# Editing a helical minibinder against a Chironomus MD-2-related protein

The target is an MD-2-related lipid-recognition domain-containing protein from Chironomus, with the sequence: MKYLFCLIIALSFGLYQAFWTECPGSGVIGPDSITSPNCTIDRCRVTRGQLLSADILVTWSGSHSELRTRITAFLLGIGINLPIDYPFDNVCNVLMLPDGSSLSCPTVPNVQNRIPLEMLISSAYPAMNNARVQVDFFDGSERVACGLLTAVDIL

The starting design is a 64-residue minibinder: SEEIRQLARLARAFMKAIEELERELREAEEDDEDERERQRRYLRRQMKNLRSALREVLRALEAQ

Predicted complex (target, then binder):
């Protein structure tokens, strides 16, 4: 009995929110999951001059004809917007079903979508340890989803 | 204090990054090829964002 409870607790922590979480206090949905070749269980690493990539699953709460991407890196509480280019500047351009079938907006409420997201980290940026990186999606002026990478090292 | 030292290091890092991007932009402006215009716009956006962040760091230092 005790071993089963300890195992369940350990597996739960290892399977949930190790390197990412929903955005605290945002009032909008978070991702169902984020996976990335740049990330281990508790942190993400990217070398300057290389791509930071992620695969994001989101179950939308509404019908959205636009999903503009905003990336903000936080270091010491100071936010810097990181530029993101086509096609990832509007993820309607890359929207998929989880099986990889292409979709277009508008989104369908309560239907899970898959978003392959990539951005180049400029070699001019300083090395940064323990950045927090927020990903927002907007439909017009409305933020419709928010995810947070809790520990990102830019090497 | 440690917070002031960390903010000062961040400010210096942002200033150095801005100087690097200014140099890259000057080199890109010497090349008038059409495909370089997208790179120039991207560099200008990066510098604008870094300058904005630097202003916030400096405000945080002033408040200390």
């Amino acid at each position: 009995m005790k071993y089963l409870f300890c195992l369940i607790i350990a597996l739960s922590f290892g399977l949930y929110q190790a390197f990412w979480t929903e955005c605290p206090g945002s009032g909008v949905i978070g991702p169902d999951s984020i996976t990335s070749p740049n990330c281990t269980i508790d942190r993400c690493r990217v070398t300057r001059g290389q791509l930071l990539s992620a695969d994001i699953l989101v179950t939308w709460s509404g019908s959205h004809s636009e999903l503009r991407t905003r990336i903000t890196a936080f270091l010491l509480g100071i936010g810097i917007n990181l530029p993101i280019d086509y096609p990832f500047d509007n993820v309607c351009n890359v929207l998929m079903l989880p099986d990889g079938s292409s979709l277009s907006c508008p989104t369908v409420p309560n239907v899970q979508n898959r978003i392959p997201l990539e951005m180049l980290i400029s070699s001019a940026y300083p090395a940064m340890n323990n950045a927090r990186v927020q990903v927002d999606f907007f439909d017009g002026s409305e933020r419709v989803a928010c995810g947070l990478l809790t520990a990102v090292d830019i090497l | 204090s440690e917070e002031i030292r960390q903010l000062a290091r961040l400010a210096r890092a942002f200033m150095k990054a801005i100087e690097e991007l200014e140099r890259e932009l000057r080199e890109a402006e010497e090349d008038d090829e059409d495909e370089r215009e997208r790179q120039r716009r991207y560099l200008r956006r990066q510098m604008k964002n870094l300058r904005s962040a630097l202003r916030e760091v400096l405000r945080a230092l002033e408040a200390q």

The site on the target comprises the strand residues Leu75, Ile78, Gly79, Ile80 and Asn81, and the loop residues Leu76, Pro83, Ile84, Asp85, Tyr86, Ser122, Ala124, Tyr125 and Pro126. The binder meets this largely nonpolar surface with two helices. Helix 1 runs from the target's Leu76 to Pro126 and Ala124, while helix 2 follows the stretch from Asp85 to Ile78.

All structures and effects described here come from computation, not from experiment. Each step edits the binder and is compared with the parent sequence, meaning the best design up to that point.

## Nonpolar contacts along both helices

Step 1, L10K/Q46R, causes a large decrease in predicted affinity. In the parent sequence, Leu10 of helix 1 lies against the target's Leu75, Leu76 and Ile78, and Gln46 of helix 2 rests on the target's Pro83. The variant cannot be placed reliably, so its contacts are unknown. A charged lysine is probably a poor partner for those aliphatic side chains, but its effect cannot be separated from that of the arginine.

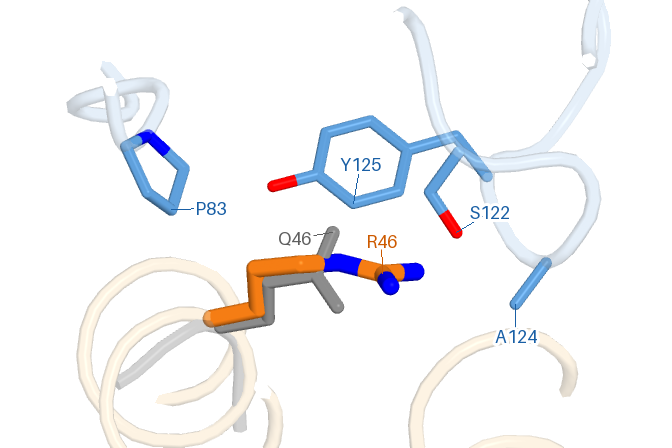
Q46R near the target's Pro83, Ser122, Ala124 and Tyr125, with the variant overlaid on the earlier pose and the old side chain in gray, the new one in orange and target residues in blue. Throughout, dashed lines are the polar contacts of just the one model drawn; the discussion ignores those that don't recur across predictions.

With E20Y in step 2, predicted affinity is essentially unchanged. Tyrosine at this helix 1 position touches the target's Ala124 just as glutamate does, while the binder's Leu10 loses contact with Leu76. The small alanine may offer little extra surface to an aromatic ring. The edit is not kept.

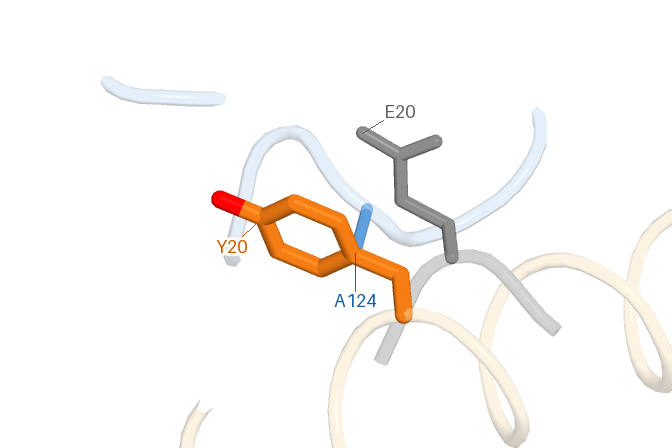
E20Y beside the target's Ala124.

Step 3 combines L10M/A53M, and predicted affinity decreases sharply. Methionine preserves the nonpolar character of Leu10, but is much longer than Ala53, which sits in helix 2 against the target's Ile80. No dependable binding mode emerges. Crowding at position 53 or a poorer fit at position 10 could be responsible.

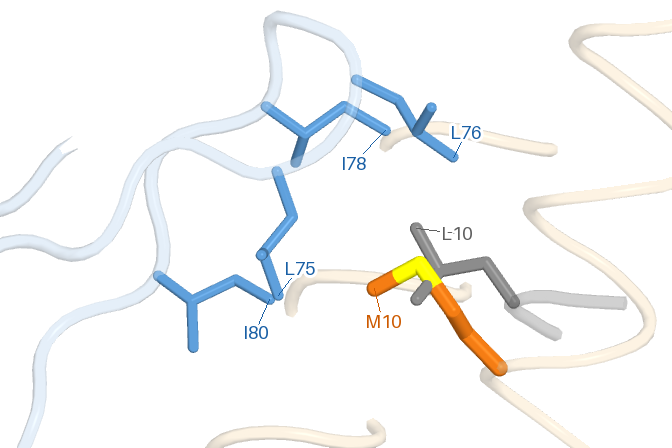
L10M among the target's Leu75, Leu76, Ile78 and Ile80.

A large decrease in predicted affinity follows Q46E/A53L in step 4. The pair puts a negative charge where the binder meets the target's Pro83 and a bulky side chain where it meets Ile80, and the arrangement of the complex becomes uncertain. Enlargement of Ala53 is shared with step 3, although neither step isolates it.

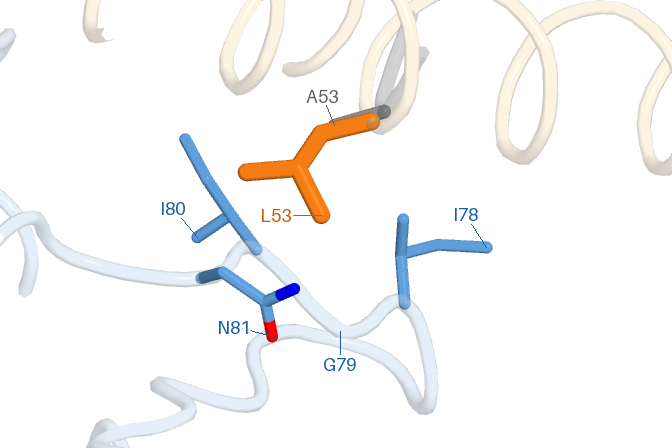
A53L near the target's Ile78, Gly79, Ile80 and Asn81, with the variant overlaid on the earlier pose.

## Around Leu76 and the adjoining strand

In step 5, L7F decreases predicted affinity. The binder's Leu7, in helix 1, only grazes the target's Leu76, and the phenylalanine variant has no well-defined placement. So light a contact does not explain the loss, though the ring might disturb the packing between the binder's helices.

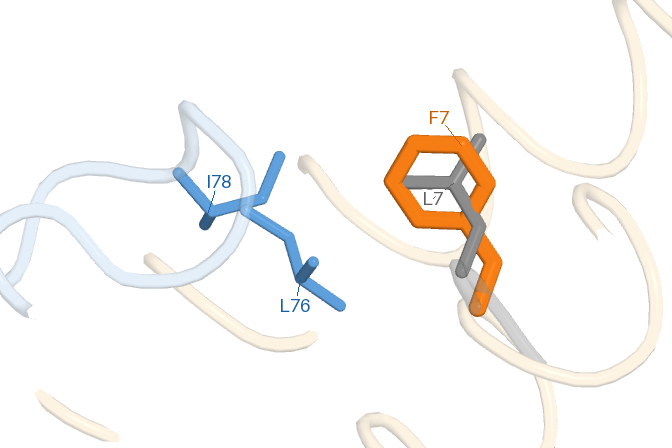
L7F near the target's Leu76 and Ile78.

Step 6 makes the single edit A53K, and predicted affinity decreases greatly. The close approach of alanine to the target's Ile80 gives way to an unresolved complex. Lysine adds both length and charge, either of which could be hard to accommodate where a helix lies against a nonpolar strand.

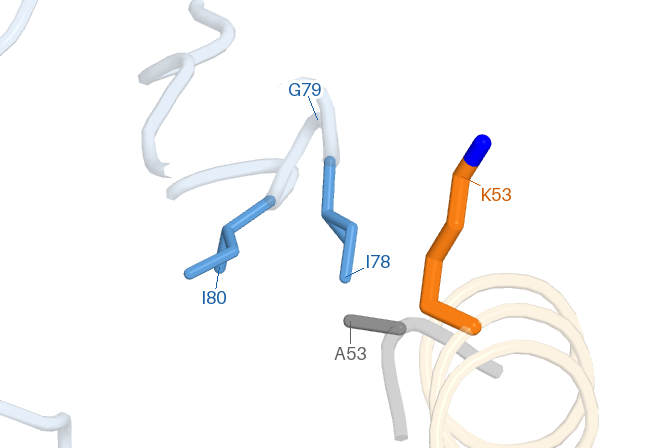
A53K facing the target's Ile78, Gly79 and Ile80.

E56F, in step 7, produces a steep decrease in predicted affinity. Glu56 of helix 2 leans on the target's Ile78, whereas the variant finds no reliable position. Glutamate can plausibly lay its methylene groups on the isoleucine and keep its charge in water, which a rigid ring cannot imitate. A nonpolar neighbor on the target does not guarantee that a more hydrophobic residue will help.

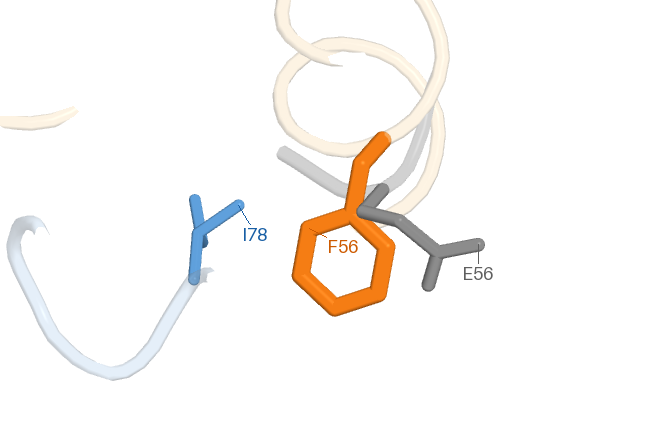
E56F next to the target's Ile78.

Step 8 pairs L7I/E24W, with a large decrease in predicted affinity. Both positions are in helix 1, where Leu7 brushes the target's Leu76 and Glu24 has no persistent partner on the target. The variant's docking is uncertain, and the old contacts offer little explanation. Isoleucine's lower helix propensity and tryptophan's bulk are both possible causes.

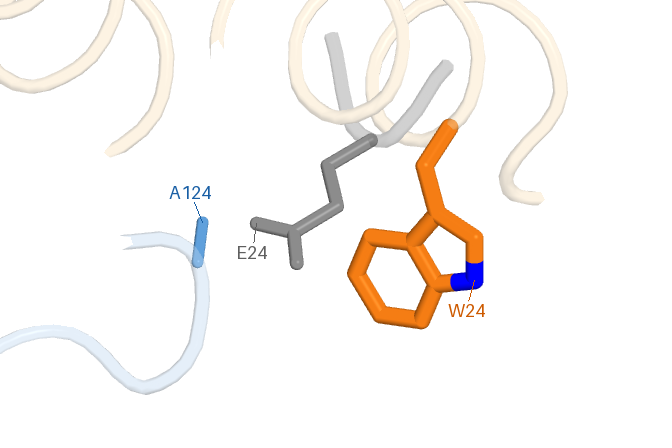
E24W near the target's Ala124, with the variant overlaid on the earlier pose.

## The rim and center of the interface

Predicted affinity holds about level with E30R in step 9. Neither side chain at this position, at the end of helix 1, makes lasting contact with the target, which may be why the charge reversal is tolerated. Elsewhere, the binder's Gln46 gains a hydrogen bond to the target's Tyr125, without a clear benefit. The edit is not carried forward.

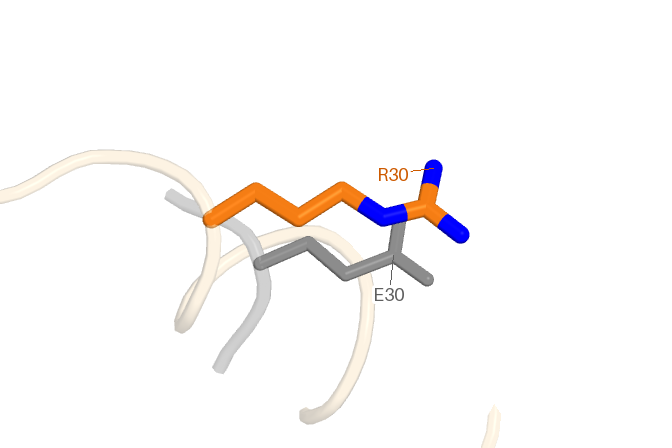
E30R, with no target residue near enough to be drawn.

In step 10, E24M/R45T leads to a decrease in predicted affinity. Glu24 has no regular target contact, but Arg45 of helix 2 forms a salt bridge with the target's Asp85, which short, neutral threonine cannot reproduce. The variant is not placed with confidence. The missing charge pair is one candidate cause, but the methionine and threonine's weak helix preference are others.

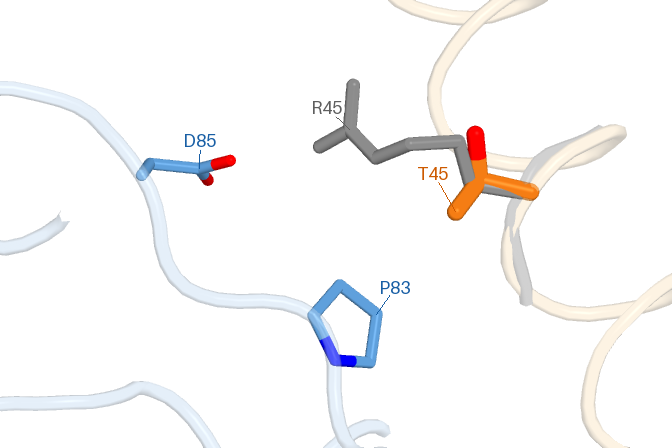
R45T near the target's Pro83 and Asp85.

Step 11, Q6M, leaves predicted affinity about the same. Methionine in helix 1 takes over the contact of glutamine with the target's Leu76, and the binder's Leu10 loses its own contact with that residue. Any benefit from the more hydrophobic side chain may be offset in this way, and the parent sequence stays.

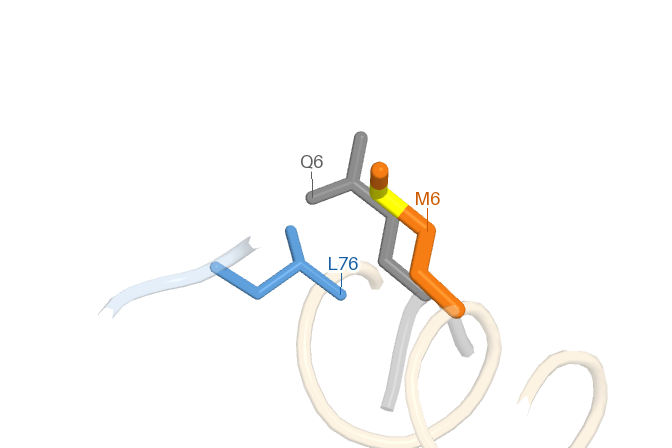
Q6M against the target's Leu76.

A53V in step 12 decreases predicted affinity by a wide margin. Valine is nonpolar and only modestly larger than the alanine facing the target's Ile80, yet no trustworthy complex results. Since the methionine, leucine and lysine variants also fare badly, limited room is the simplest inference that covers them all.

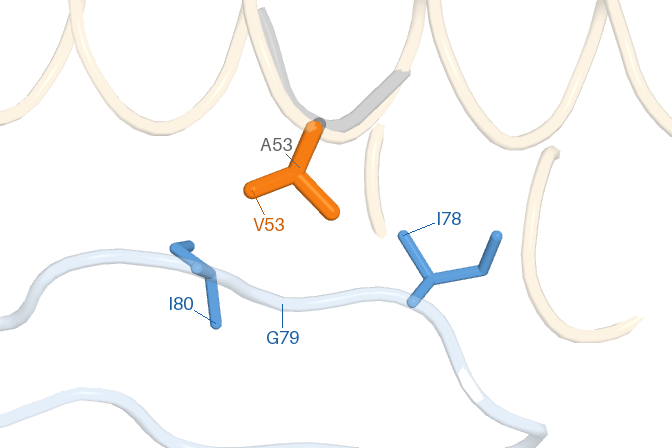
A53V near the target's Ile78, Gly79 and Ile80, with the variant overlaid on the earlier pose.

Step 13 introduces L7D/A13G, and predicted affinity decreases strongly. Aspartate brings a charge next to the target's Leu76, and glycine removes the methyl group with which Ala13 touches the target's Pro126. The variant's position on the target is left undetermined. Both new residues also tend to weaken helices, so either edit could contribute. The starting design remains the parent sequence.

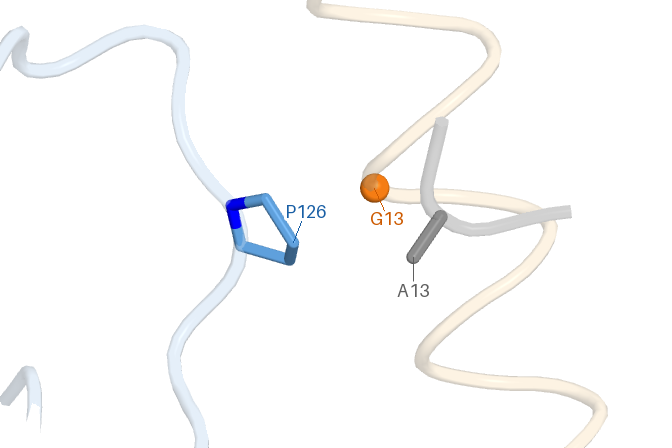
A13G beside the target's Pro126.

## The Asp85 region and the binder's connecting loop

With Y42N in step 14, predicted affinity increases. Tyr42 of helix 2 lies across the target's Pro83 and Asp85, whereas asparagine forms a hydrogen bond to Asp85. A compact amide appears to suit this acidic spot better than a large ring. The binder's Gln46 also gains a hydrogen bond to the target's Tyr125, although that bond brings no clear gain in step 9. The variant becomes the parent sequence.

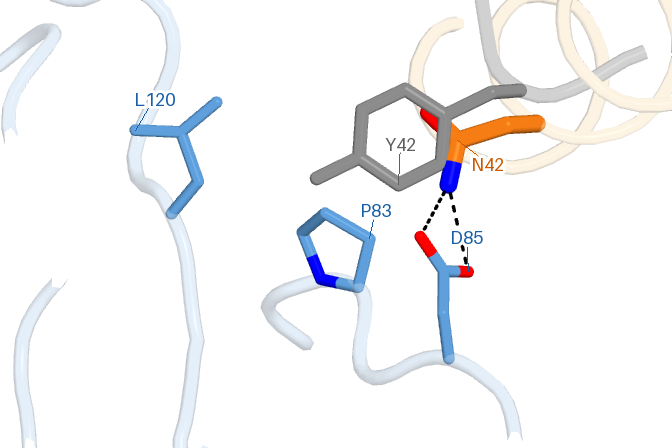
Y42N with the target's Pro83, Asp85 and Leu120.

Step 15 adds D31A, and the decrease in predicted affinity is large. Asp31 lies in the loop between the binder's helices and has no steady partner on the target, so contacts do not explain why the variant lacks a reliable placement. Aspartate often stabilizes turns and helix ends, and it may help to hold the helices in position here. Asp31 is retained.

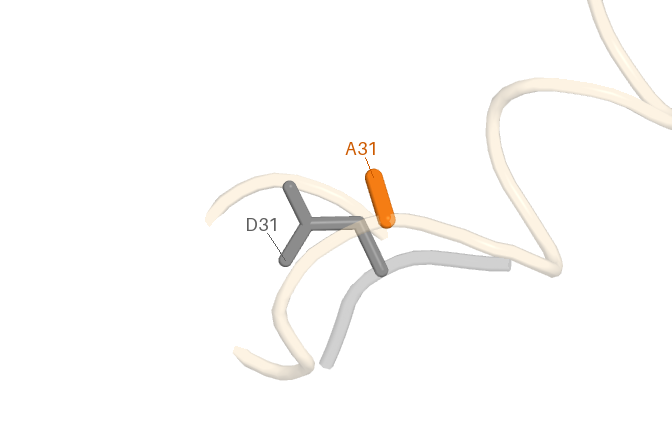
D31A, with no target residue within drawing range.

## Contacts at Pro126, Leu76 and Ile84

F14V, in step 16, increases predicted affinity. In the parent sequence, Phe14 of helix 1 contacts the target's Leu75 and Pro126, while valine only skims Ile80 and Pro126. The binder also loses the contacts of Leu10 with Leu75 and Leu21 with Ala124, as well as the hydrogen bond from Asn49 to the backbone of Asn81. These losses do not account for the gain, though removing the ring may let the helices settle more comfortably. The parent sequence now carries F14V/Y42N.

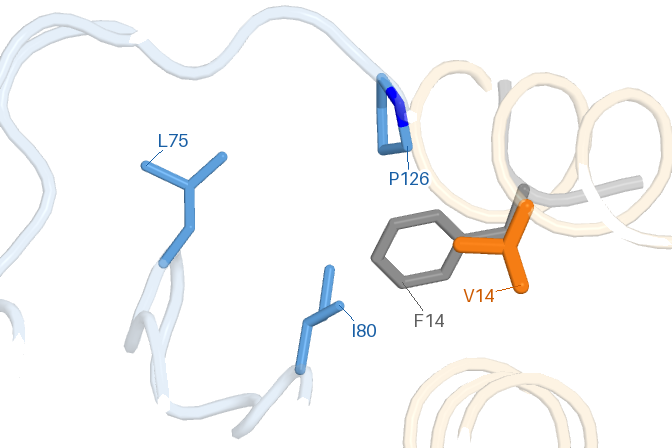
F14V near the target's Leu75, Ile80 and Pro126.

Step 17 applies E3R/R45I, and predicted affinity increases. Glu3, at the start of helix 1, has no stable target contact, whereas arginine reaches the backbone of the target's Leu76 and forms a hydrogen bond. Arg45, which in this parent sequence bonds to the backbone of the target's Ile84, becomes an isoleucine with no lasting contact, and the binder's Asn42 takes up a bond to that backbone. The new anchor and the exchange of partners may both help, but their contributions are not separated. Both edits are kept.

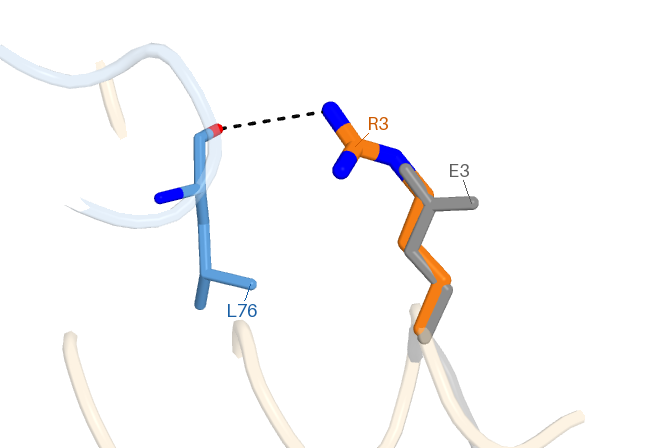
E3R beside the target's Leu76.

## The resulting interface

The best design overall carries E3R/F14V/Y42N/R45I: SERIRQLARLARAVMKAIEELERELREAEEDDEDERERQRRNLRIQMKNLRSALREVLRALEAQ

Its predicted affinity is far higher than that of the starting design, and its interface is modelled with confidence.

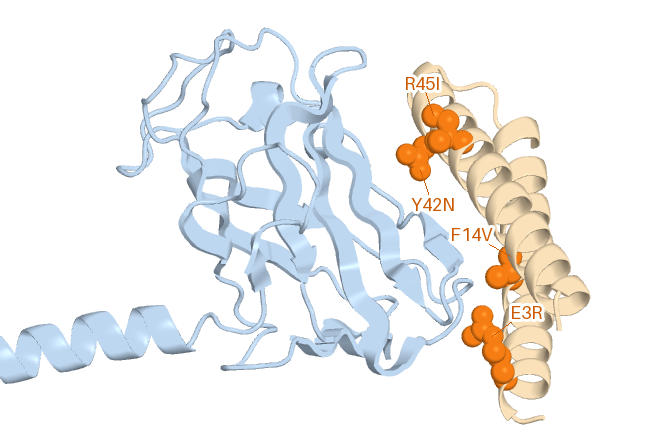
The complete final complex, with the target in pale blue, the binder in pale orange and side chains that differ from the start as orange spheres.

The predictions favor a binder that covers the target's Leu76 and Ile78 with aliphatic or flexible side chains. Gln6, Leu7 and Leu10 meet Leu76, while Leu10, Glu56 and Val57 meet Ile78. At the target's other loop, Ala13 touches Pro126, Glu20 touches Ala124 and Leu50 rests on Tyr125. Positions 6 and 20 tolerate methionine and tyrosine, respectively, without benefit.

Hydrogen-bonding side chains are favored around this nonpolar area. The binder's Arg3 and Asn42 engage the target backbone at Leu76 and Ile84, and Gln46 bonds to Tyr125 while lying on Pro83. Arg38 and Asn49 add packing against Tyr86 and Asn81. The original salt bridge to Asp85 appears dispensable in the final design.

Above all, the predictions argue against excess bulk. They favor alanine at position 53, valine over phenylalanine at 14 and asparagine over tyrosine at 42, and they disfavor phenylalanine at 7 and 56. They also favor keeping the binder's Asp31, even though it makes no steady contact with the target.